# A minibinder against nucleoside diphosphate kinase

The starting design is a 94-residue minibinder that lays its first helix against nucleoside diphosphate kinase, with support from helices 2 and 3. All structures and binding outcomes described here are computed predictions, not experimental observations.

Target sequence: MSGERTFIAVKPDGVQRGLIGDIIKRFEQKGFKLVAMKFLQPTEELLKQHYMDLKDKPFFSGLIQYMKSGPVVAMAWEGLNVVKTGRIMLGETNPAASNPGTIRGDFCIEVGRNIIHGSDSVASAEKEIGLWFKPEEVVNYKSCAHSWIYE

Starting design: GKELAERLSAILIHAVVEQIMDNEFMMREGGNNDEDIKKLIEELEKKLTDFQGEMKKFSDDSDEDEIRRTYRNALEEFEEDFEDIRDDIRRKNR

In silico complex, binder last:
């Protein structure tokens, strides 16, 4: 339960807008633990695997082109219900439908520039973390704050 | 020109696909039957494919205002579709 993990990625537009620090701050302030992070230019091969379920769609290349358009920040966060809570914290995919207080509601205007990705399920999170990070890139450590966040 | 059309095409494709995936998840959570969900997704994907085809017709000499209008018209149409889908989800979920 508290060892549950989610995959969070700052998309190319979030990086270019300088929102990496603000996004990390939201997750840390919530009490989630960062267990992996890297700054990279995604390869076409990585993105093809990320979107593999859509590989046969005519628009597949467009998906790859958007996420390949600039560097991203890939992250893994750990904590109780982090997958569901993380998606609530992101807000709706369309920022116009996102409430104030959510990342997209506070930082985004148009759906084409919604800055961030978060896993939609625990199963998806496990797949995404395993794809974007080698096992040794995921750090196991005990946070001194744990007993102040959880009983 | 062509570079603008490719960039705007990728932007809309990514946004629409992300919304398709989120709304599919919500419809399954709301108990919609799989065939109705599949048919709706196929309709949206066909519209997206048609949009991609329209954007591929632009060349280096194409009018940028026309390219932006094509993009904006498609964006507005998809946003209406997704609003209708979200309204349907709300009605079924009360």
């Amino acid at each position: 339960m508290s060892g549950e993990r989610t995959f969070i990625a700052v998309k190319p537009d979030g990086v270019q807008r300088g929102l990496i620090g603000d996004i990390i701050k939201r997750f840390e302030q919530k009490g989630f633990k960062l267990v992996a992070m890297k700054f990279l230019q995604p390869t076409e091969e990585l993105l093809k695997q990320h979107y593999m379920d859509l590989k046969d769609k005519p628009f597949f290349s467009g998906l790859i082109q958007y996420m390949k358009s600039g560097p991203v920040v890939a992250m893994a966060w750990e904590g109780l219900n982090v997958v569901k809570t993380g998606r609530i914290m992101l807000g709706e995919t369309n920022p116009a439908a996102s409430n104030p207080g959510t990342i997209r509601g506070d930082f985004c205007i148009e759906v084409g520039r919604n800055i961030i990705h978060g896993s939609d399920s625990v199963a998806s999170a496990e797949k995404e973390i395993g794809l974007w990070f080698k096992p040794e890139e995921v750090v196991n450590y005990k946070s001194c704050a744990h007993s102040w966040i959880y009983e | 020109g062509k570079e603008l059309a490719e960039r705007l095409s990728a932007i809309l494709i990514h946004a629409v696909v992300e919304q398709i995936m989120d709304n599919e998840f919500m419809m399954r959570e709301g108990g919609n039957n799989d065939e109705d969900i599949k048919k709706l997704i196929e309709e949206l994907e066909k519209k997206l494919t048609d949009f991609q085809g329209e954007m591929k017709k632009f060349s280096d000499d194409s009018d940028e205002d026309e390219i932006r209008r094509t993009y904006r018209n498609a964006l507005e149409e998809f946003e209406e579709d997704f609003e209708d889908i979200r309204d349907d989800i709300r009605r079924k979920n009360r």

On helix 1, binder Ala10, Ile11, Ile13 and Val17 cover a largely hydrophobic patch that includes target Phe59, Leu63 and Tyr66. Binder His14, Glu18 and Asp22 reach the target's basic residues Lys11, Arg104 and Arg87. Helix 2 rests on the target loop from Lys57 to Phe59, and helix 3 makes polar contacts with target Asn94 and Glu110. Each mutant is built on the current lead, the best design so far, which at first is the starting design.

## Helix 1 and the basic site

Computationally, the binder carrying I11V binds comparably to the current lead. Binder Ile11 sits against target Tyr66, Gly112 and Arg113. Valine, one carbon smaller, gives up only Arg113, so that contact seems to contribute little. The change is not kept.

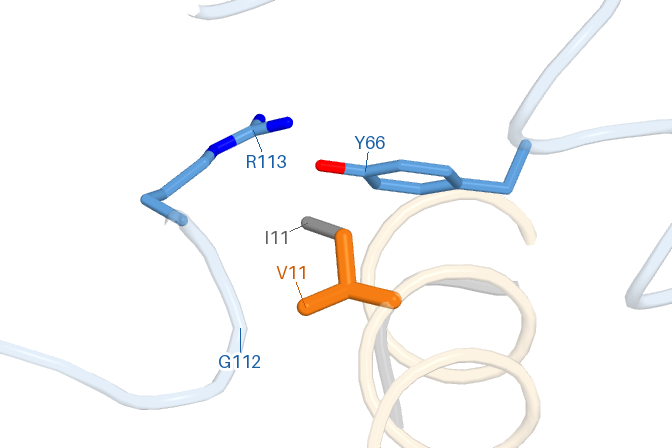
I11V beside target Tyr66, Gly112 and Arg113, with the old side chain in gray, the new one in orange and target residues in blue. Only one of the repeated predictions is pictured each time, with dashes for its possible hydrogen bonds; the text goes by what most predictions agree on, which may be fewer bonds.

For D22N, predicted affinity declines from the current lead. Binder Asp22 forms a salt bridge with target Arg87 and a hydrogen bond to Thr93. Asparagine has a similar shape but no charge, and makes only a hydrogen bond to Arg87. The ion pair probably matters, and Asp22 stays.

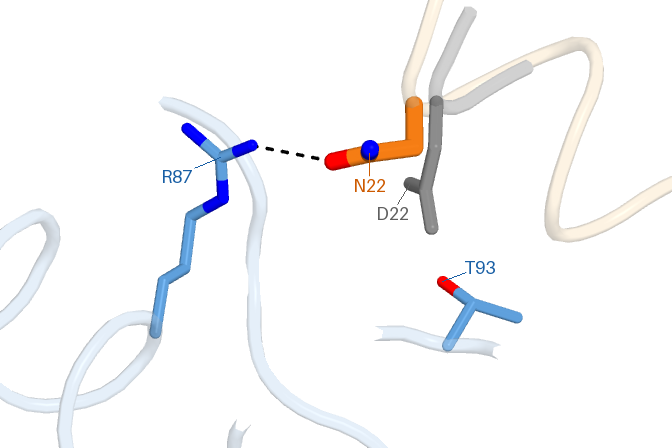
D22N with target Arg87 and Thr93.

Following E18T, the modelled complex is far less stable. Binder Glu18 forms salt bridges with target Lys11 and Arg104, hydrogen-bonds to Asn114 and leans on Thr93. Short, neutral threonine retains only Thr93, likely leaving the basic site without its countercharge. A new hydrogen bond from binder Gln52 to the backbone of target Pro58 does not make up the loss, and the mutant is dropped.

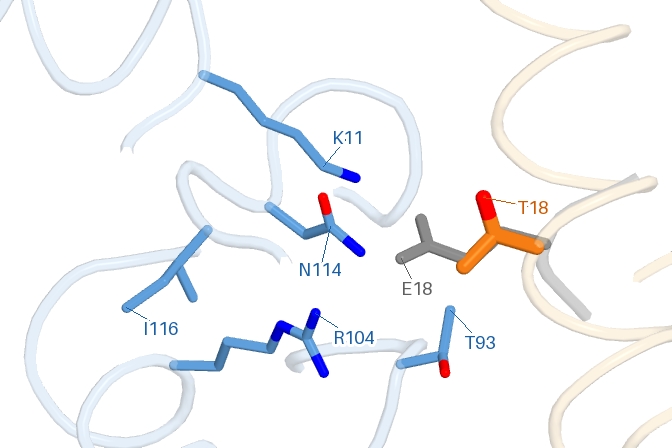
E18T among target Lys11, Thr93, Arg104 and Asn114.

With A15K, the binder is predicted to grip the target much worse. Binder Ala15 tucks against target Val111, whereas the lysine cannot be placed reliably, so its contacts are unknown. A long, charged side chain may simply not fit where a methyl group does. Ala15 remains.

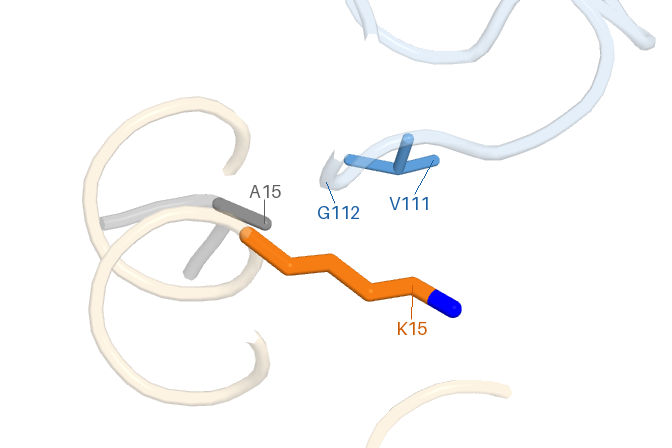
A15K next to target Val111 and Gly112.

## Helix 3 and the middle of helix 1

The computed call for D87R is that binding is flat. Neither aspartate nor arginine at this position on binder helix 3 holds a lasting contact with the target, which may be why reversing the charge is tolerated. The bond from binder Gln52 to the target Pro58 backbone appears again without evident benefit, and the lead is unchanged.

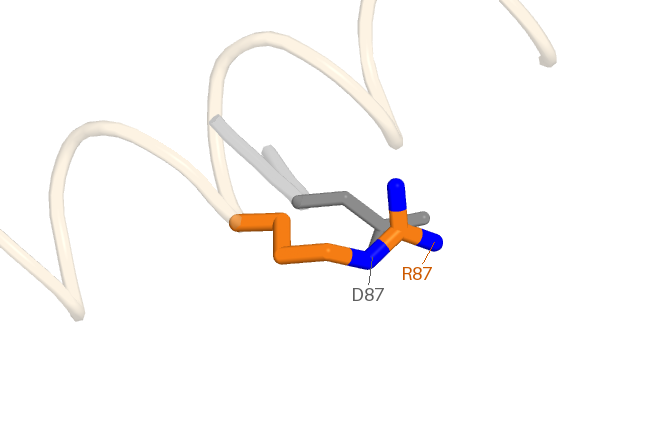
D87R, with no target residue near enough to be drawn.

Predicted affinity following E18L turns out lower. Leucine keeps binder position 18 against target Thr93 but cannot reproduce the polar bonds to Lys11, Arg104 and Asn114. Its neighbours are affected too: binder His14 loses touch with target Met67, and binder Asp22 loses its salt bridge to target Arg87, although binder Phe25 now meets that arginine. Hydrophobic bulk seems a poor substitute for the carboxylate, so Glu18 stays.

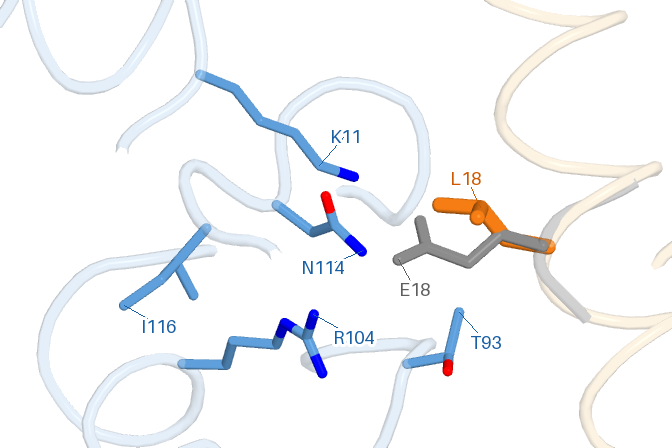
E18L among target Lys11, Thr93, Arg104 and Asn114.

In the model, the R86F mutant binds about as well as the current lead. Binder Arg86 on helix 3 has no persistent target partner, and phenylalanine only grazes target Glu92. The hydrogen bond from binder Glu79 to target Asn94 also disappears. The ring apparently finds too little surface to bury, and it is not adopted.

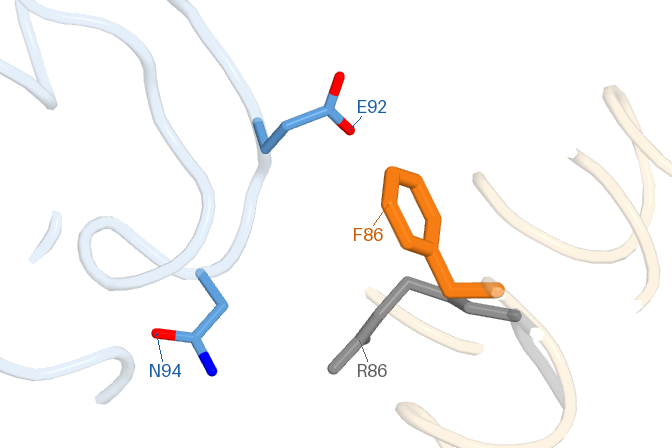
R86F near target Glu92 and Asn94.

For I11V + L75D, the prediction is a decline in affinity from the current lead. Binder Val11 again keeps target Tyr66 and Gly112 while losing Arg113, and binder position 75 only brushes target Val111 before and after. Since I11V alone is neutral, L75D is the likely cause, although its contacts do not show why. Aspartate may weaken helix 3 or its packing within the binder. Neither change is kept.

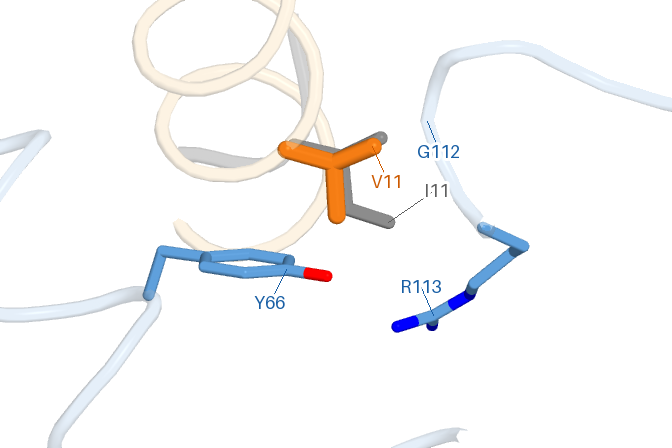
The I11V change of this pair, with target Tyr66, Gly112 and Arg113.

Following E18Y, the complex is expected to be less stable. The binder's new tyrosine rests against target Tyr51 and hydrogen-bonds to it, but gives up the contacts with Lys11, Thr93, Arg104 and Asn114. Threonine, leucine and tyrosine differ widely in size and polarity, yet all fall short, which points to the missing negative charge. The lead keeps Glu18.

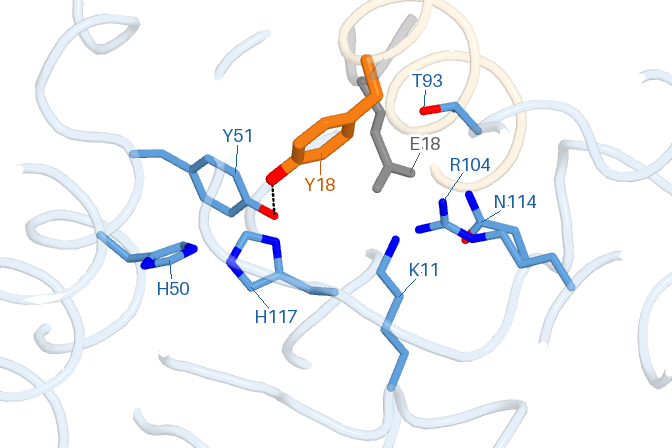
E18Y with target residues including Lys11, Tyr51, Arg104 and Asn114.

With H14F, the modelled grip on the target is worse. Binder His14 hydrogen-bonds to target Lys11 while lying against Tyr66 and Met67. Phenylalanine touches all of these, plus target Tyr51 and Leu63, but cannot make the hydrogen bond. Binder Glu18 also loses its hold on target Arg104 and Thr93. Broader packing apparently does not repay a disturbed polar network, and the change is dropped.

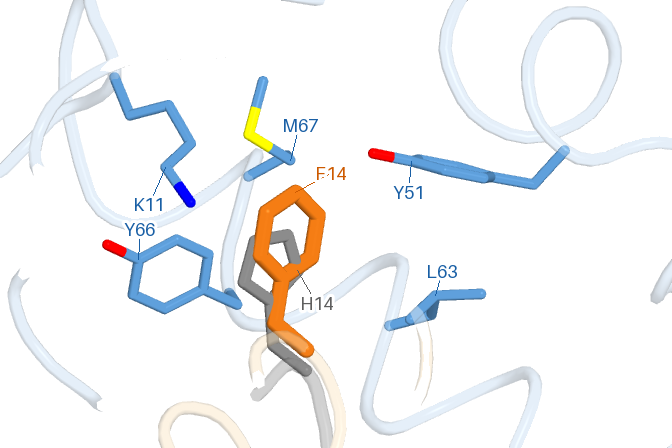
H14F among target Lys11, Tyr51, Leu63, Tyr66 and Met67.

The call for H14N + D36E is that predicted binding is down. Binder Asn14 stays on target Tyr66, but loses Met67 and hydrogen-bonds to Tyr51 in place of Lys11. Binder position 36 on helix 2 makes no consistent target contact with either side chain. The contacts point to H14N, though neither change is tested alone, and neither is carried forward.

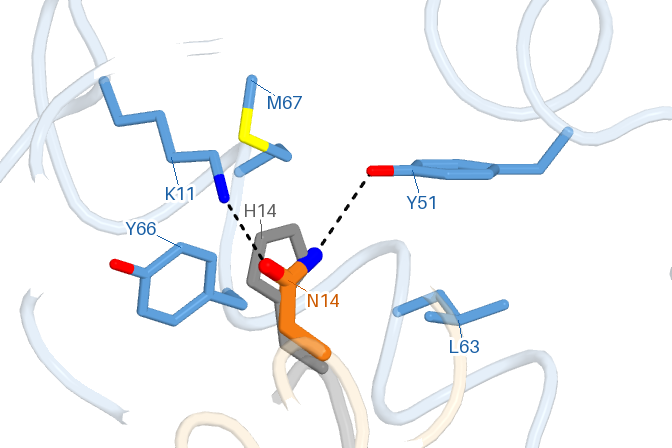
H14N among target Lys11, Tyr51, Leu63, Tyr66 and Met67.

## Helix 2 and the flanking target loops

Computed affinity following Q52M turns out essentially unchanged. Binder Gln52 lies against target Phe59, and methionine extends that contact to Pro58. A flexible, nonpolar side chain suits these rings chemically, but the extra contact brings no clear gain, so the lead stays as it is.

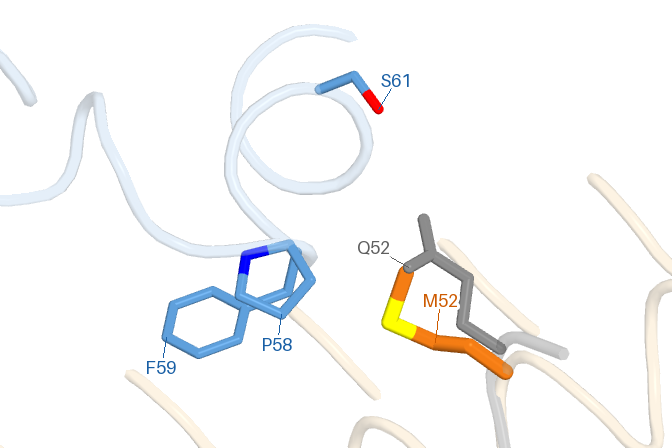
Q52M beside target Pro58, Phe59 and Ser61.

Computationally, the binder carrying Q52E is on a par with the current lead. Glutamate rests on target Phe59 as glutamine does, and its charge finds no partner. Binder position 52 seems to tolerate varied chemistry in side chains of about this length. The change is not kept.

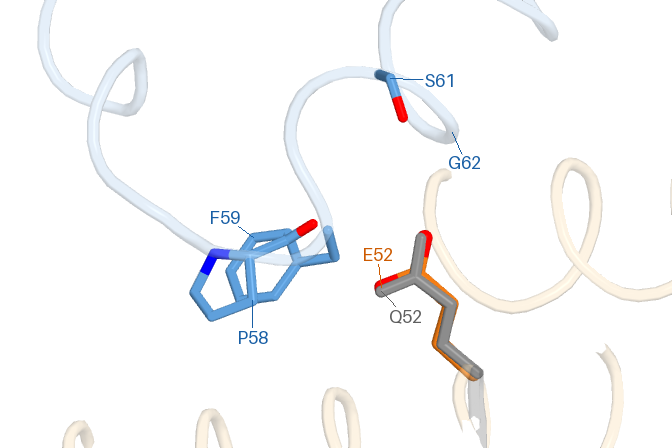
Q52E beside target Pro58, Phe59, Ser61 and Gly62.

For L44H, predicted affinity improves over the current lead. Neither leucine nor histidine at binder position 44 steadily touches the target, so direct contacts do not explain the gain. An effect on how helix 2 sits is possible but speculative. This mutant becomes the current lead.

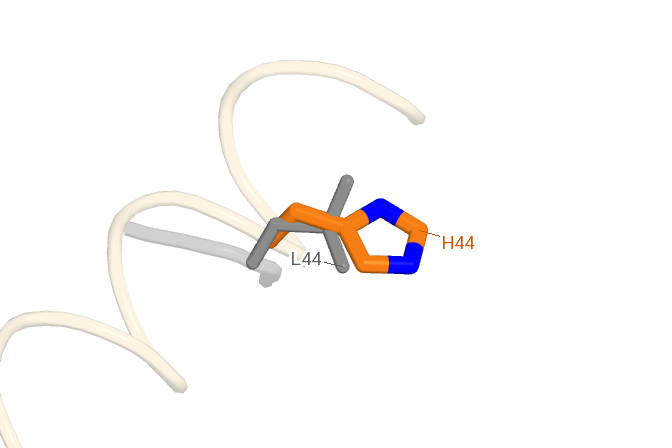
L44H, with no target residue near enough to be drawn.

Following Q52M + E79Q, made on the L44H lead, the modelled complex is more stable. In that lead, binder Gln52 touches target Phe59 and hydrogen-bonds to the Pro58 backbone, while Met52 makes nonpolar contact with both residues. On helix 3, binder Glu79 only skims target Asn94 and Val111, whereas Gln79 settles against Val111. Binder Arg90 also gains a salt bridge to target Glu92.

Closer packing on both flanks may account for the gain. However, Q52M alone is neutral in the starting design and E79Q is never tested alone, so neither can take sole credit. Both are kept.

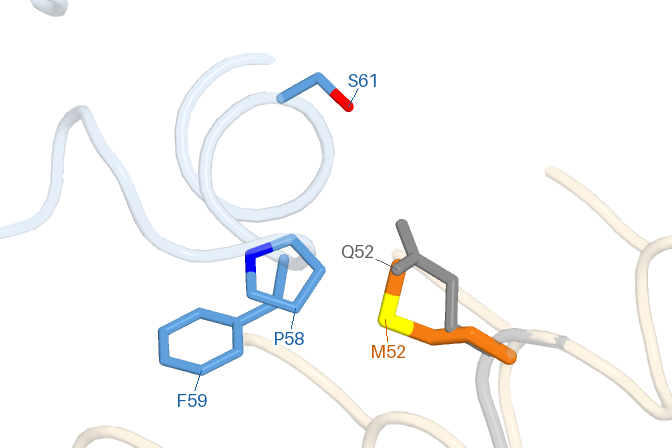
The Q52M change of this pair, with target Pro58, Phe59 and Ser61.

## The whole interface

The best design overall carries L44H + Q52M + E79Q. It is predicted to bind better than the starting design, and its interface is modelled with confidence.

Final design: GKELAERLSAILIHAVVEQIMDNEFMMREGGNNDEDIKKLIEEHEKKLTDFMGEMKKFSDDSDEDEIRRTYRNALEEFQEDFEDIRDDIRRKNR

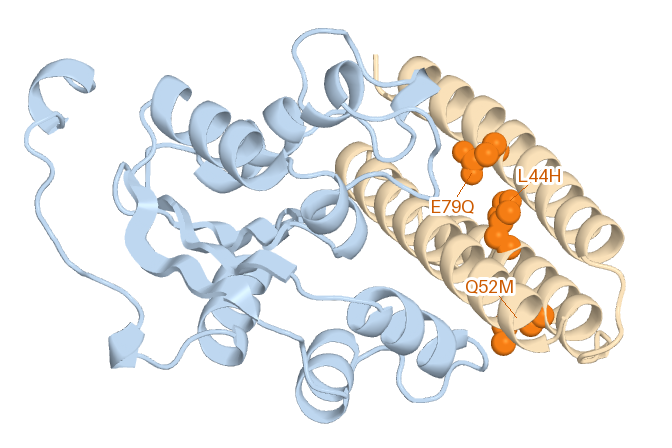
The final complex, with the target in pale blue, the binder in pale orange and side chains that differ from the start as orange spheres.

The predictions favor a binder whose first helix matches the target's basic residues. That means Glu18 facing target Lys11 and Arg104, Asp22 facing target Arg87, and His14 combining ring packing with a hydrogen bond to target Lys11. Binder position 15 fares far better as a small alanine than as lysine, while position 11 accepts isoleucine or valine. Binder Ala10, Ile13, Val17 and Leu48 supply nonpolar packing, and Glu45 and Arg72 pair with target Lys57 and Glu110 respectively, though none of these positions is varied.

On the flanks, the predictions favor binder Met52 on target Pro58 and Phe59 together with binder Gln79 on target Val111, in a design that also carries His44. The changes to avoid in the binder are removing the charge at 18 or 22, trading the His14 hydrogen bond for more packing, putting lysine at 15 and, probably, replacing Leu75 with aspartate.